# Minibinder variants against a deazaflavin-dependent oxidoreductase

The target is a nitroreductase family deazaflavin-dependent oxidoreductase.

Target sequence: MSDFNDWNSKIIDEFRAKGGKGLAQFGDALLLLHHTGARSGVERVSPLAYFDDGDRLVIVASKGGAPQNPDWFYNLKAHPDTKIEVGTETRAVRAAEIAGDDYEQTWARVTAAMPGFADYQTKTTRRIPLVALHGVE

Starting binder sequence: SEYEELKEEERLMLELGYNLKDIYAALKDKLSPQVRRELRQMIRRVRQDYERARARRLAYAAQ

The two are predicted to dock like this:
């Protein structure tokens, strides 16, 4: 029997047990995002792909090309100071939506490295948000 | 309430399924054919669990 937490917990447990190389096939391209429910206040941990943009990490609110943004996008807007797990490190970060010319330039870099996100953009009229994770301290 | 718990379970399963699809999109060109199949199967199973959770919520609301 599976319930909703079995799958997420398995991915998280493997990530942590393998020093951030969880689901060995995914390499170093995953992080664990800690995010707090915008309405519920309940803390969640979600494995997400990320793009290493030098002095910040970028996560993509593509939701498979669906017409709505993912819950974590709104959770980060409500509670932008949080933490991520990358490798064996837990890092305090502040989330900020990327906008303006920075969006255009960053989208180009992200989709060059991860072309599947460009495909998702063709499936929706919403502009898929990019969220920067800036280290604090 | 039980209804709110059912709604939350459903929402979490839906979100996990989309997070996995986004991981697939980000990494598929780096994954072996076997790993790609395993991830697609995981996405399918999570979707099935989501559909069952949704059915349970709707049945509860109808009583």
């Amino acid at each position: 029997m599976s319930d909703f937490n079995d799958w997420n917990s398995k991915i998280i447990d493997e990530f942590r047990a393998k020093g951030g190389k969880g689901l060995a096939q995914f390499g170093d391209a995953l992080l664990l995002l800690h995010h707090t429910g915008a309405r519920s206040g309940v803390e969640r941990v979600s494995p997400l792909a990320y793009f290493d943009d030098g002095d910040r990490l970028v996560i993509v609110a593509s939701k498979g090309g669906a017409p709505q943004n993912p819950d974590w996008f709104y959770n980060l807007k409500a509670h932008p100071d949080t933490k991520i797990e990358v490798g064996t490190e837990t890092r305090a970060v502040r989330a900020a939506e990327i906008a303006g010319d920075d969006y255009e330039q960053t989208w180009a870099r992200v989709t060059a490295a991860m072309p599947g996100f460009a495909d998702y953009q063709t499936k929706t009229t919403r502009r898929i948000p990019l969220v920067a994770l800036h280290g604090v301290e | 309430s039980e209804y709110e718990e059912l709604k939350e379970e459903e929402r979490l399963m839906l979100e996990l399924g989309y997070n996995l699809k986004d991981i697939y999109a980000a990494l598929k060109d780096k994954l072996s054919p076997q790993v790609r199949r395993e991830l697609r199967q995981m996405i399918r199973r999570v979707r099935q669990d989501y559909e069952r959770a949704r059915a349970r919520r709707l049945a509860y609301a109808a009583q």

Every structure and outcome here is computed, and none is measured.

## L16S+Y18Q

Q: Which is predicted to bind more strongly, L16S+Y18Q or the starting design, our first incumbent?

A: The starting design. Binder Leu16 rests against target Trp7, whereas Ser16 only grazes target Asn8. Binder Gln18 keeps the tyrosine's contact with target Lys63 but loses Ala66. Both mutations remove nonpolar surface, which probably contributes to the loss.

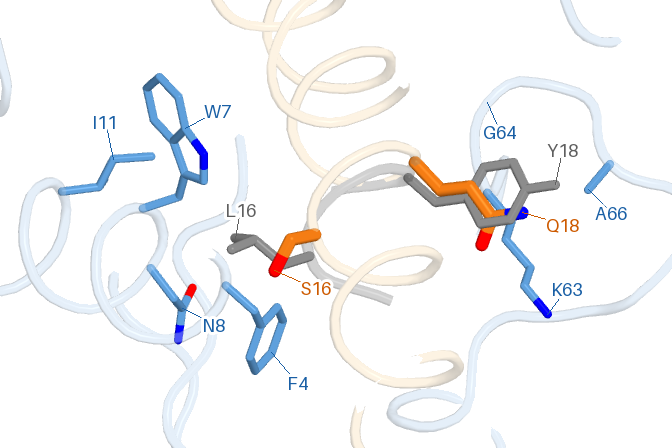
L16S+Y18Q near target Trp7, Asn8, Lys63 and Ala66, with old side chains gray, new ones orange and target residues blue. The close-ups each come from a single predicted structure, whose polar contacts are dashed; some don't hold up in repeat predictions, and the text doesn't count them.

## L12Y+V35A

Q: Is L12Y+V35A an improvement over the incumbent?

A: Yes, a predicted improvement, and it becomes the incumbent. Binder Leu12 lies against target Phe4 and Arg44. Tyr12 keeps Arg44, trades Phe4 for Asn8 and hydrogen-bonds to the target's Val45 backbone, which a leucine side chain cannot do. Binder position 35 touches target Gln25 either way, so the tyrosine looks the likelier contributor, though the two are not separated.

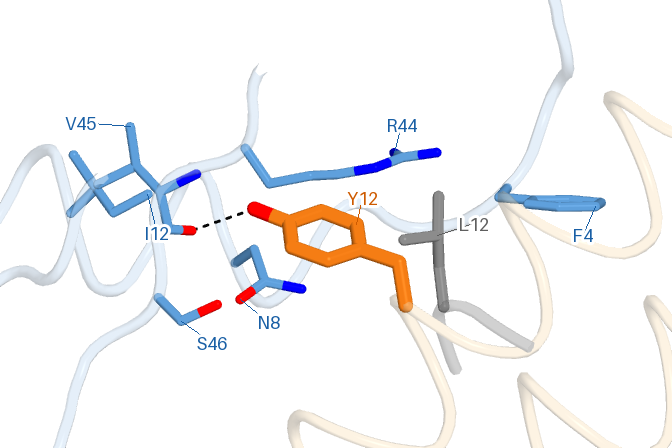
L12Y beside target Phe4, Asn8, Arg44 and Val45.

## L6I+D22S

Q: How would you characterise the impact of L6I+D22S on the bound state?

A: The modelled complex is greatly destabilised. Binder Asp22 hydrogen-bonds to target Ser62 and the backbone of Lys63 and Gly64, while Ser22 keeps only the Ser62 bond. A carboxylate can accept bonds from several loop groups at once, and a short hydroxyl probably cannot match it. Binder position 6 has no lasting target contact in either form.

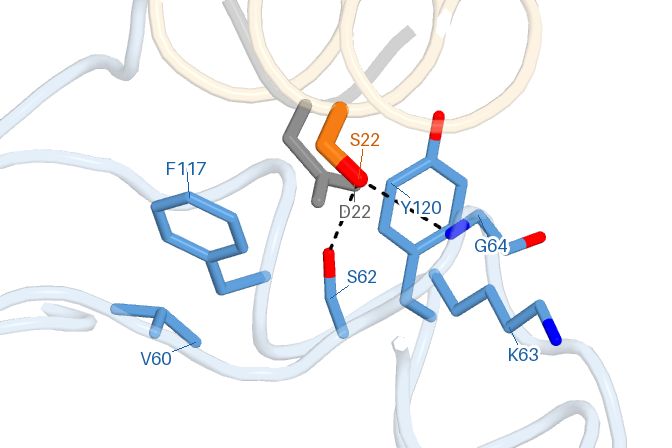
D22S with target Ser62, Lys63, Gly64 and Phe117.

## E9F+L16Y

Q: Rank E9F+L16Y against the incumbent: which binds more strongly?

A: The incumbent, by a wide predicted margin. Binder Phe9 touches target Phe4 but gives up the glutamate's salt bridge to Arg44. Binder Tyr16 retains target Trp7 and Ile11 while losing Asn8 and Pro47, and nearby binder Tyr12 lets go of target Arg44 and Val45. The added rings may disturb how this stretch of helix sits.

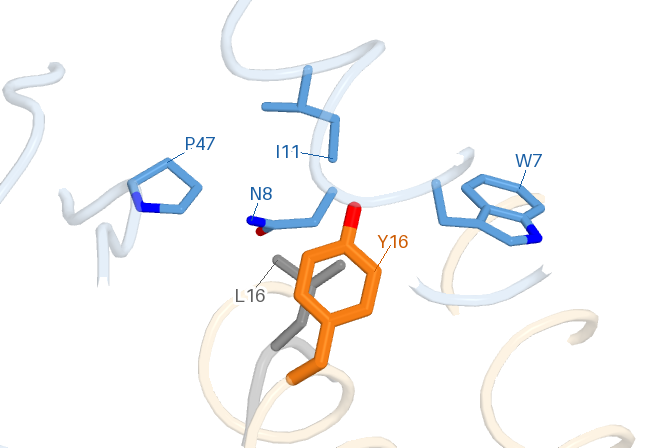
L16Y among target Trp7, Asn8, Ile11 and Pro47.

## Y18D+K28E

Q: Does Y18D+K28E improve on the incumbent?

A: No, it is a predicted step backward. Binder Asp18 adds a salt bridge to target Lys63, but Glu28 forfeits the one Lys28 makes with target Asp119. Binder Glu9 also loses target Arg44, and binder Tyr12 its backbone bond. The new charge pair apparently fails to cover these losses.

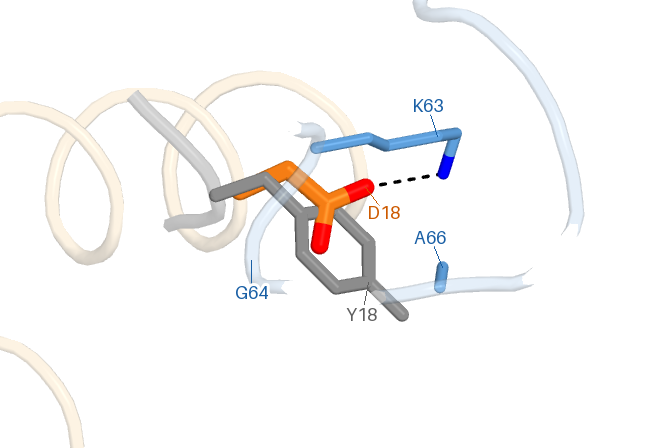
Y18D next to target Lys63, Gly64 and Ala66.

## M13Y+I23A

Q: What does M13Y+I23A do to the bound state?

A: Its predicted stability is about the same, so the incumbent stays. Binder Ile23 nestles against target Leu30, Leu48 and Ala49, a patch Ala23 hardly reaches. Binder position 13 moves from target Phe4 to Trp7. The pose shifts, bringing binder Glu9 and Tyr12 onto target Trp7 and binder Leu20 onto target Pro47, which may compensate.

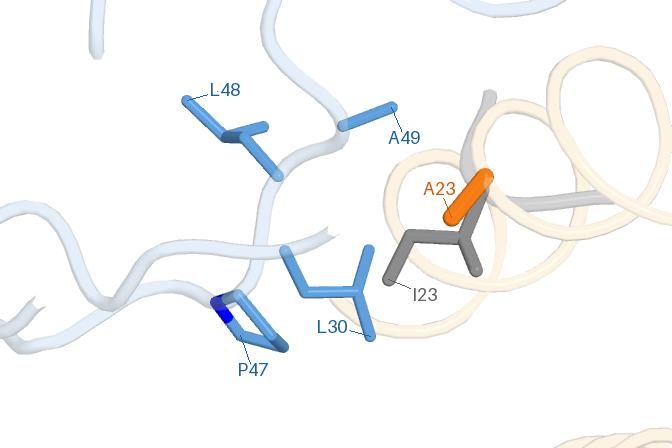
I23A facing target Leu30, Leu48 and Ala49.

## L6R+L27K

Q: Which binds more strongly, L6R+L27K or the incumbent?

A: The variant is predicted to be stronger, and both mutations carry forward. Like leucine, binder Lys27 leans on target Phe26, but it also reaches Ala29 and hydrogen-bonds to the Asp28 backbone. A hydrocarbon stem with a polar tip seems to suit this loop. Binder Arg6 only brushes target Met1, although a contribution from it cannot be excluded.

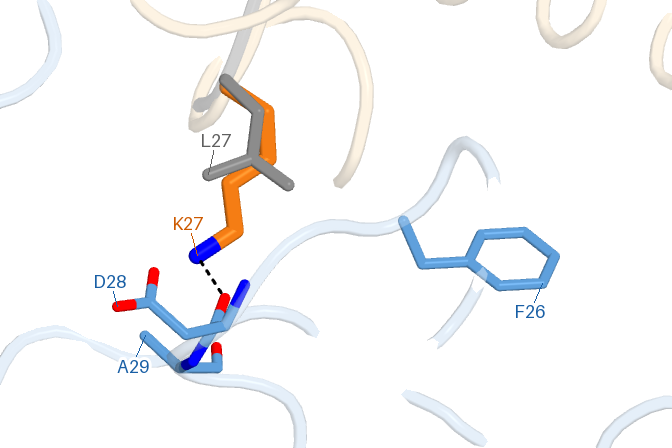
L27K alongside target Phe26, Asp28 and Ala29.

## R6H+E15Q

Q: Is R6H+E15Q an improvement for binding the target?

A: No, it is computed to be on par and is not kept. Binder Gln15 removes the like-charge pairing of Glu15 with target Asp71 and still bonds to that residue's backbone. However, it loses target Pro70 and the Trp72 backbone bond, so relief and loss may cancel. Binder His6 makes no persistent contact.

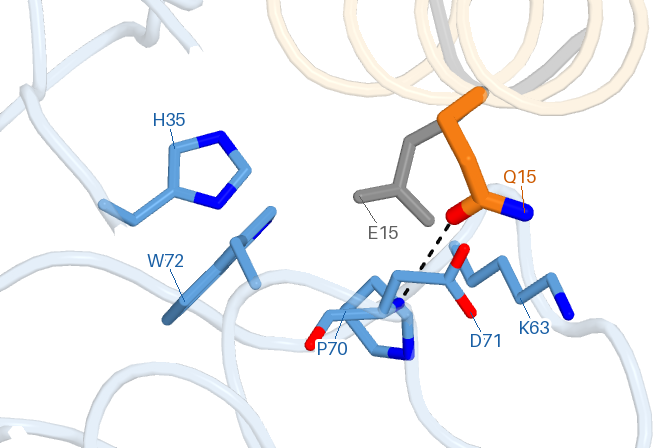
E15Q near target Pro70, Asp71 and Trp72.

## R6W+M13Y

Q: How does R6W+M13Y affect the bound state?

A: It is predicted to destabilise it. Binder Trp6 finds no stable partner. Binder Tyr13 keeps methionine's contact with target Phe4 and adds Trp7 and a backbone bond to Asn5. Meanwhile, binder Tyr12 loses target Arg44, and binder Glu15 loses target Pro70 and Trp72. The new contacts may come at the expense of more useful ones.

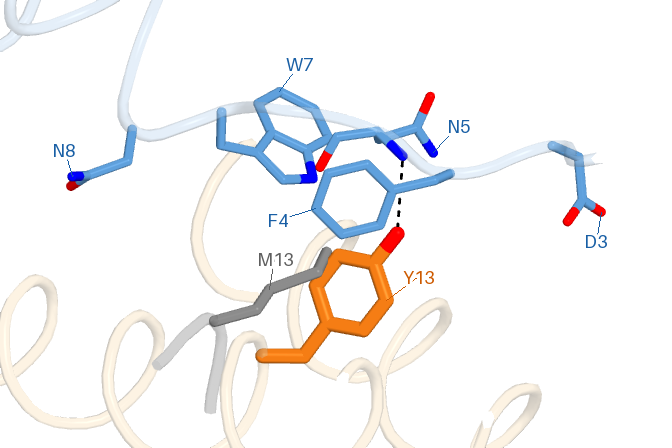
M13Y with target Phe4, Asn5 and Trp7.

## I23V+M42Y

Q: Rank I23V+M42Y against the incumbent: which holds the target better?

A: The incumbent is expected to. The shorter binder Val23 keeps target Leu30 and Ala49 but loses Phe26. Binder Tyr42 stays on target Trp7 and exchanges Phe26 for Leu23, while binder Lys27 loses its backbone bond. Looser packing around target Phe26 is a plausible cause, but valine alone cannot be blamed, since alanine is tolerated here in M13Y+I23A.

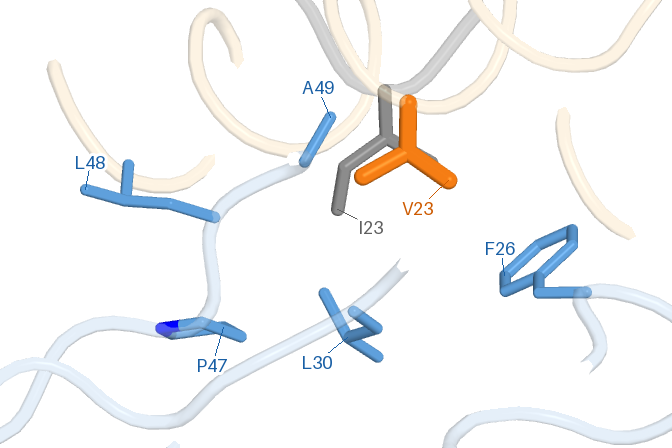
I23V beside target Phe26, Leu30 and Ala49.

## Y12E+L20I

Q: Is Y12E+L20I better than the incumbent?

A: No, predicted binding weakens. Binder Glu12 forms a salt bridge with target Arg44 but loses the tyrosine's contacts with Asn8 and the Val45 backbone. Binder position 20 switches from target Phe26 to Ile11. Either change could be costly, and pairing with the arginine's charge does not rescue the variant.

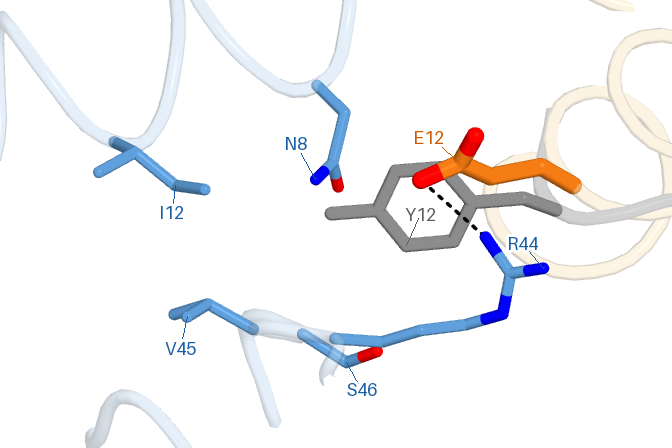
Y12E near target Asn8, Arg44 and Val45.

## Y12D+D22W

Q: What is the impact of Y12D+D22W on the bound state?

A: A large predicted destabilisation. Binder Asp12, like glutamate, pairs with target Arg44 and loses Asn8 and Val45. Binder Trp22 still bonds to target Ser62 and lies against Phe117 and Tyr120, but the backbone bonds to Lys63 and Gly64 vanish. Aromatic packing seems a poor substitute for them.

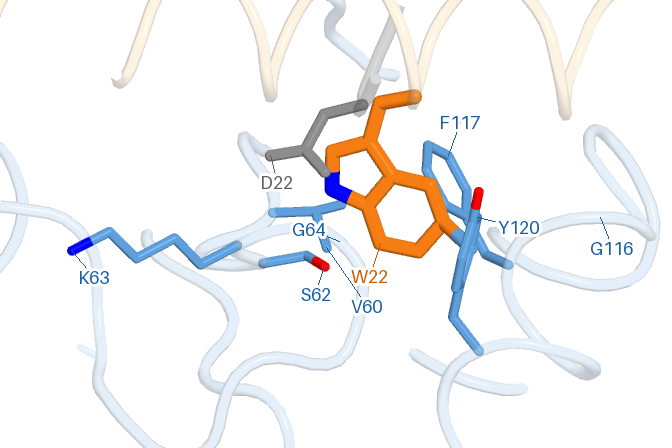
D22W among target Ser62, Lys63, Gly64, Phe117 and Tyr120.

## D22Y+A53L

Q: Between D22Y+A53L and the incumbent, which binds more strongly?

A: The incumbent is predicted to be far stronger. Binder Tyr22 leaves the target's Ser62 loop for Leu48, Ala49 and Val60, bonding to the backbone of Ala49 and Val60. Binder Leu53 loses the alanine's contact with target Phe4. Although the tyrosine finds new partners, abandoning the loop probably costs more.

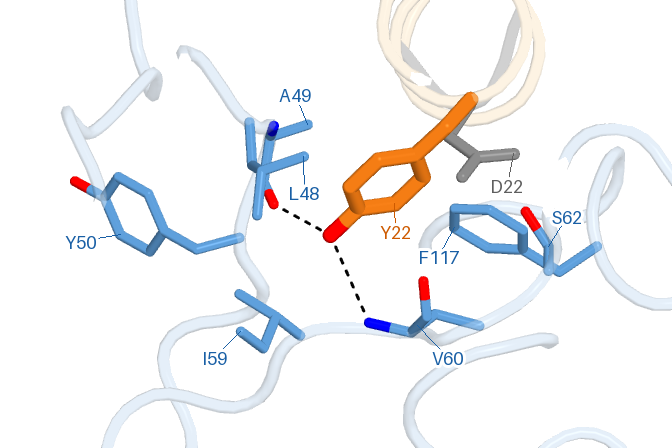
D22Y with target Leu48, Ala49, Val60 and Ser62.

## Y12H+V46F

Q: Does Y12H+V46F improve binding?

A: No, it is a large step backward in the prediction. Binder His12 keeps only target Arg44, losing Asn8 and Val45. Binder Phe46 touches target Trp7 as valine does, but binder Leu16 comes away from target Trp7, Ile11 and Pro47. The bulkier Phe46 may prop this region apart, compounding the loss at position 12.

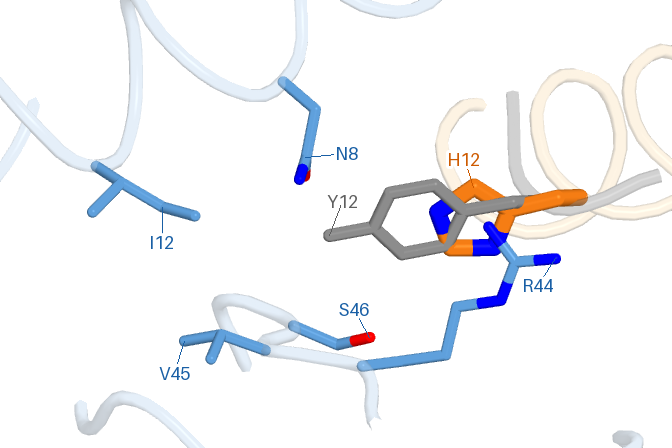
Y12H beside target Asn8, Arg44 and Val45.

## N19I+D22Y

Q: How would you describe the effect of N19I+D22Y on the bound state?

A: It is predicted to be severely destabilised. The variant cannot be placed reliably, so its contacts are unknown. In the incumbent, binder Asn19 touches target Leu48 and hydrogen-bonds to Trp72, while binder Asp22 holds the target's Ser62 loop. Replacing both plausibly removes neighbouring polar anchors.

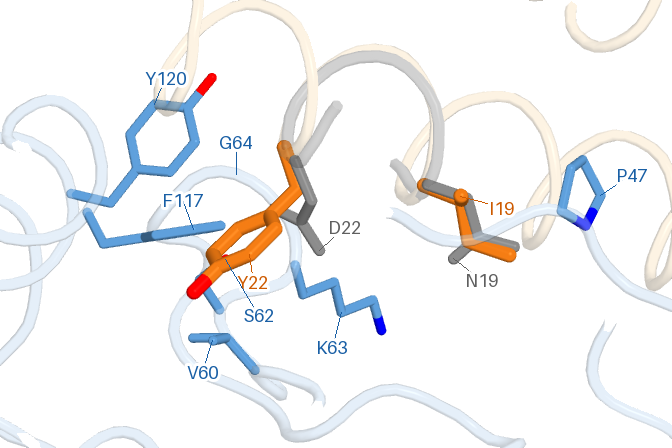
N19I+D22Y laid onto the incumbent's pose, near target Pro47, Ser62, Lys63 and Gly64.

## M13L+K27L

Q: Rank M13L+K27L against the incumbent: which binds more tightly?

A: The incumbent, with a large computed advantage. Back as leucine, binder position 27 keeps target Phe26 but loses Ala29 and the Asp28 backbone bond. Binder Leu13 meets target Asp3 instead of Phe4, and binder Glu9 comes close to the same acidic residue. The result fits a preference for Lys27, though M13L may share responsibility.

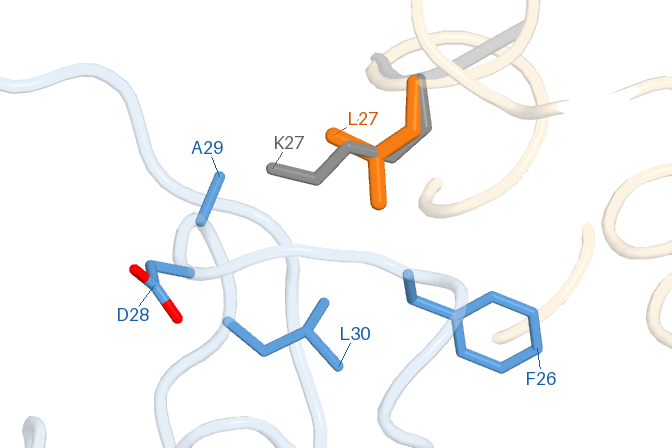
K27L next to target Phe26, Asp28 and Ala29.

## E10K+A26Y

Q: Is E10K+A26Y an improvement over the incumbent?

A: No, it is predicted to be much worse, with no trustworthy bound arrangement from which to read contacts. In the incumbent, binder Ala26 tucks against target Met114 and Phe117, where a tyrosine may not fit. Binder Glu10 touches target Phe4, and reversing its charge could also matter.

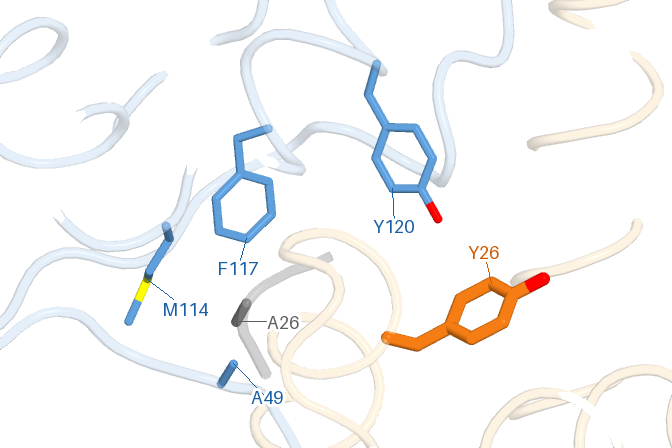
A26Y laid onto the incumbent's pose, near target Met114 and Phe117.

## Y12L+K21I

Q: What does Y12L+K21I do to the bound state?

A: It destabilises the modelled complex. Binder Leu12 retains target Arg44 but neither Asn8 nor the Val45 bond. Binder Lys21 rests on target Gly64 and bonds through its own backbone to target Tyr120, whereas Ile21 scarcely meets either. Binder Leu16 also loses target Ile11 and Pro47, suggesting a loosening along the helix.

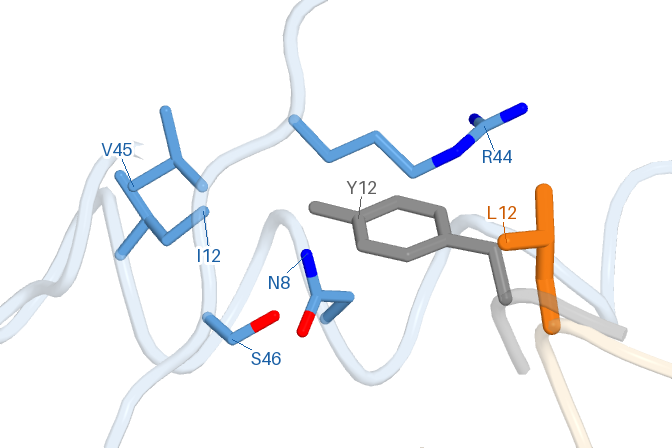
Y12L with target Asn8, Arg44 and Val45.

## Y18E+D22Y

Q: Which binds more strongly, Y18E+D22Y or the incumbent?

A: The prediction favors the incumbent. Binder Glu18 loses the tyrosine's contact with target Lys63, despite their opposite charges. Binder Tyr22 loses target Ser62 and Phe117 but here keeps the backbone bonds to Lys63 and Gly64. That may be why the decline is milder than in other variants replacing Asp22.

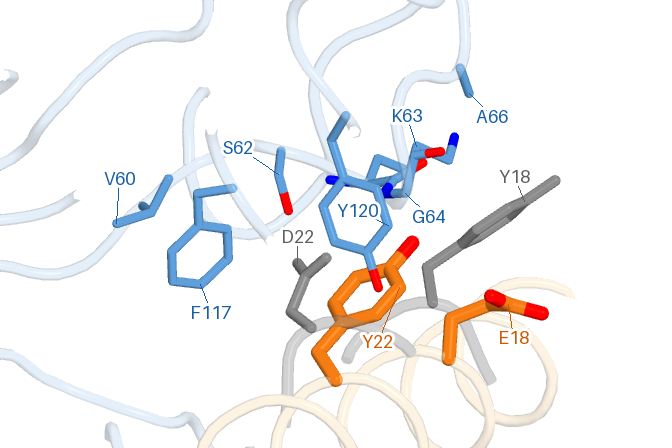
Y18E+D22Y near target Ser62, Lys63, Gly64 and Tyr120.

## The final design

The best design is the start with L6R+L12Y+L27K+V35A, and it is predicted to bind far better than the start, with a confidently modelled interface.

Final sequence: SEYEERKEEERYMLELGYNLKDIYAAKKDKLSPQARRELRQMIRRVRQDYERARARRLAYAAQ

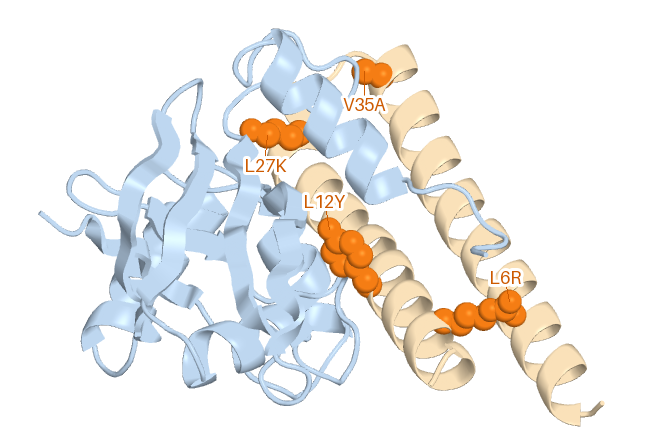
The final complex, with the target pale blue, the binder pale orange and the side chains that differ from the start as orange spheres.

## What this target wants from a binder

The predictions favor a first helix that combines nonpolar packing with hydrogen bonds to the target's backbone. Because mutations come in pairs, each positional preference is an inference.

The clearest is binder Asp22, whose carboxylate engages target Ser62, Lys63 and Gly64. Variants with serine, tryptophan or tyrosine there all rank lower. Binder Tyr12 and Lys27 each pack while reaching the target backbone, at Val45 and Asp28 respectively. Binder Asn19 adds a bond to target Trp72, and salt bridges join binder Glu8 and Glu9 to target Arg44 and binder Arg11 to target Asp71.

Around these, the predictions favor moderately sized nonpolar side chains: binder Leu16, Met42 and Val46 on target Trp7, and binder Leu20, Ile23 and Leu39 on target Phe26. Binder position 26 is probably best left small. Glutamine at binder position 15 appears tolerated, as does alanine at 23 in a shifted pose.

The predictions argue against new aromatic rings at binder positions 16, 22, 26, 42 and 46, and against trading binder Tyr12 or Tyr18 for an acid merely because a positive target residue is nearby.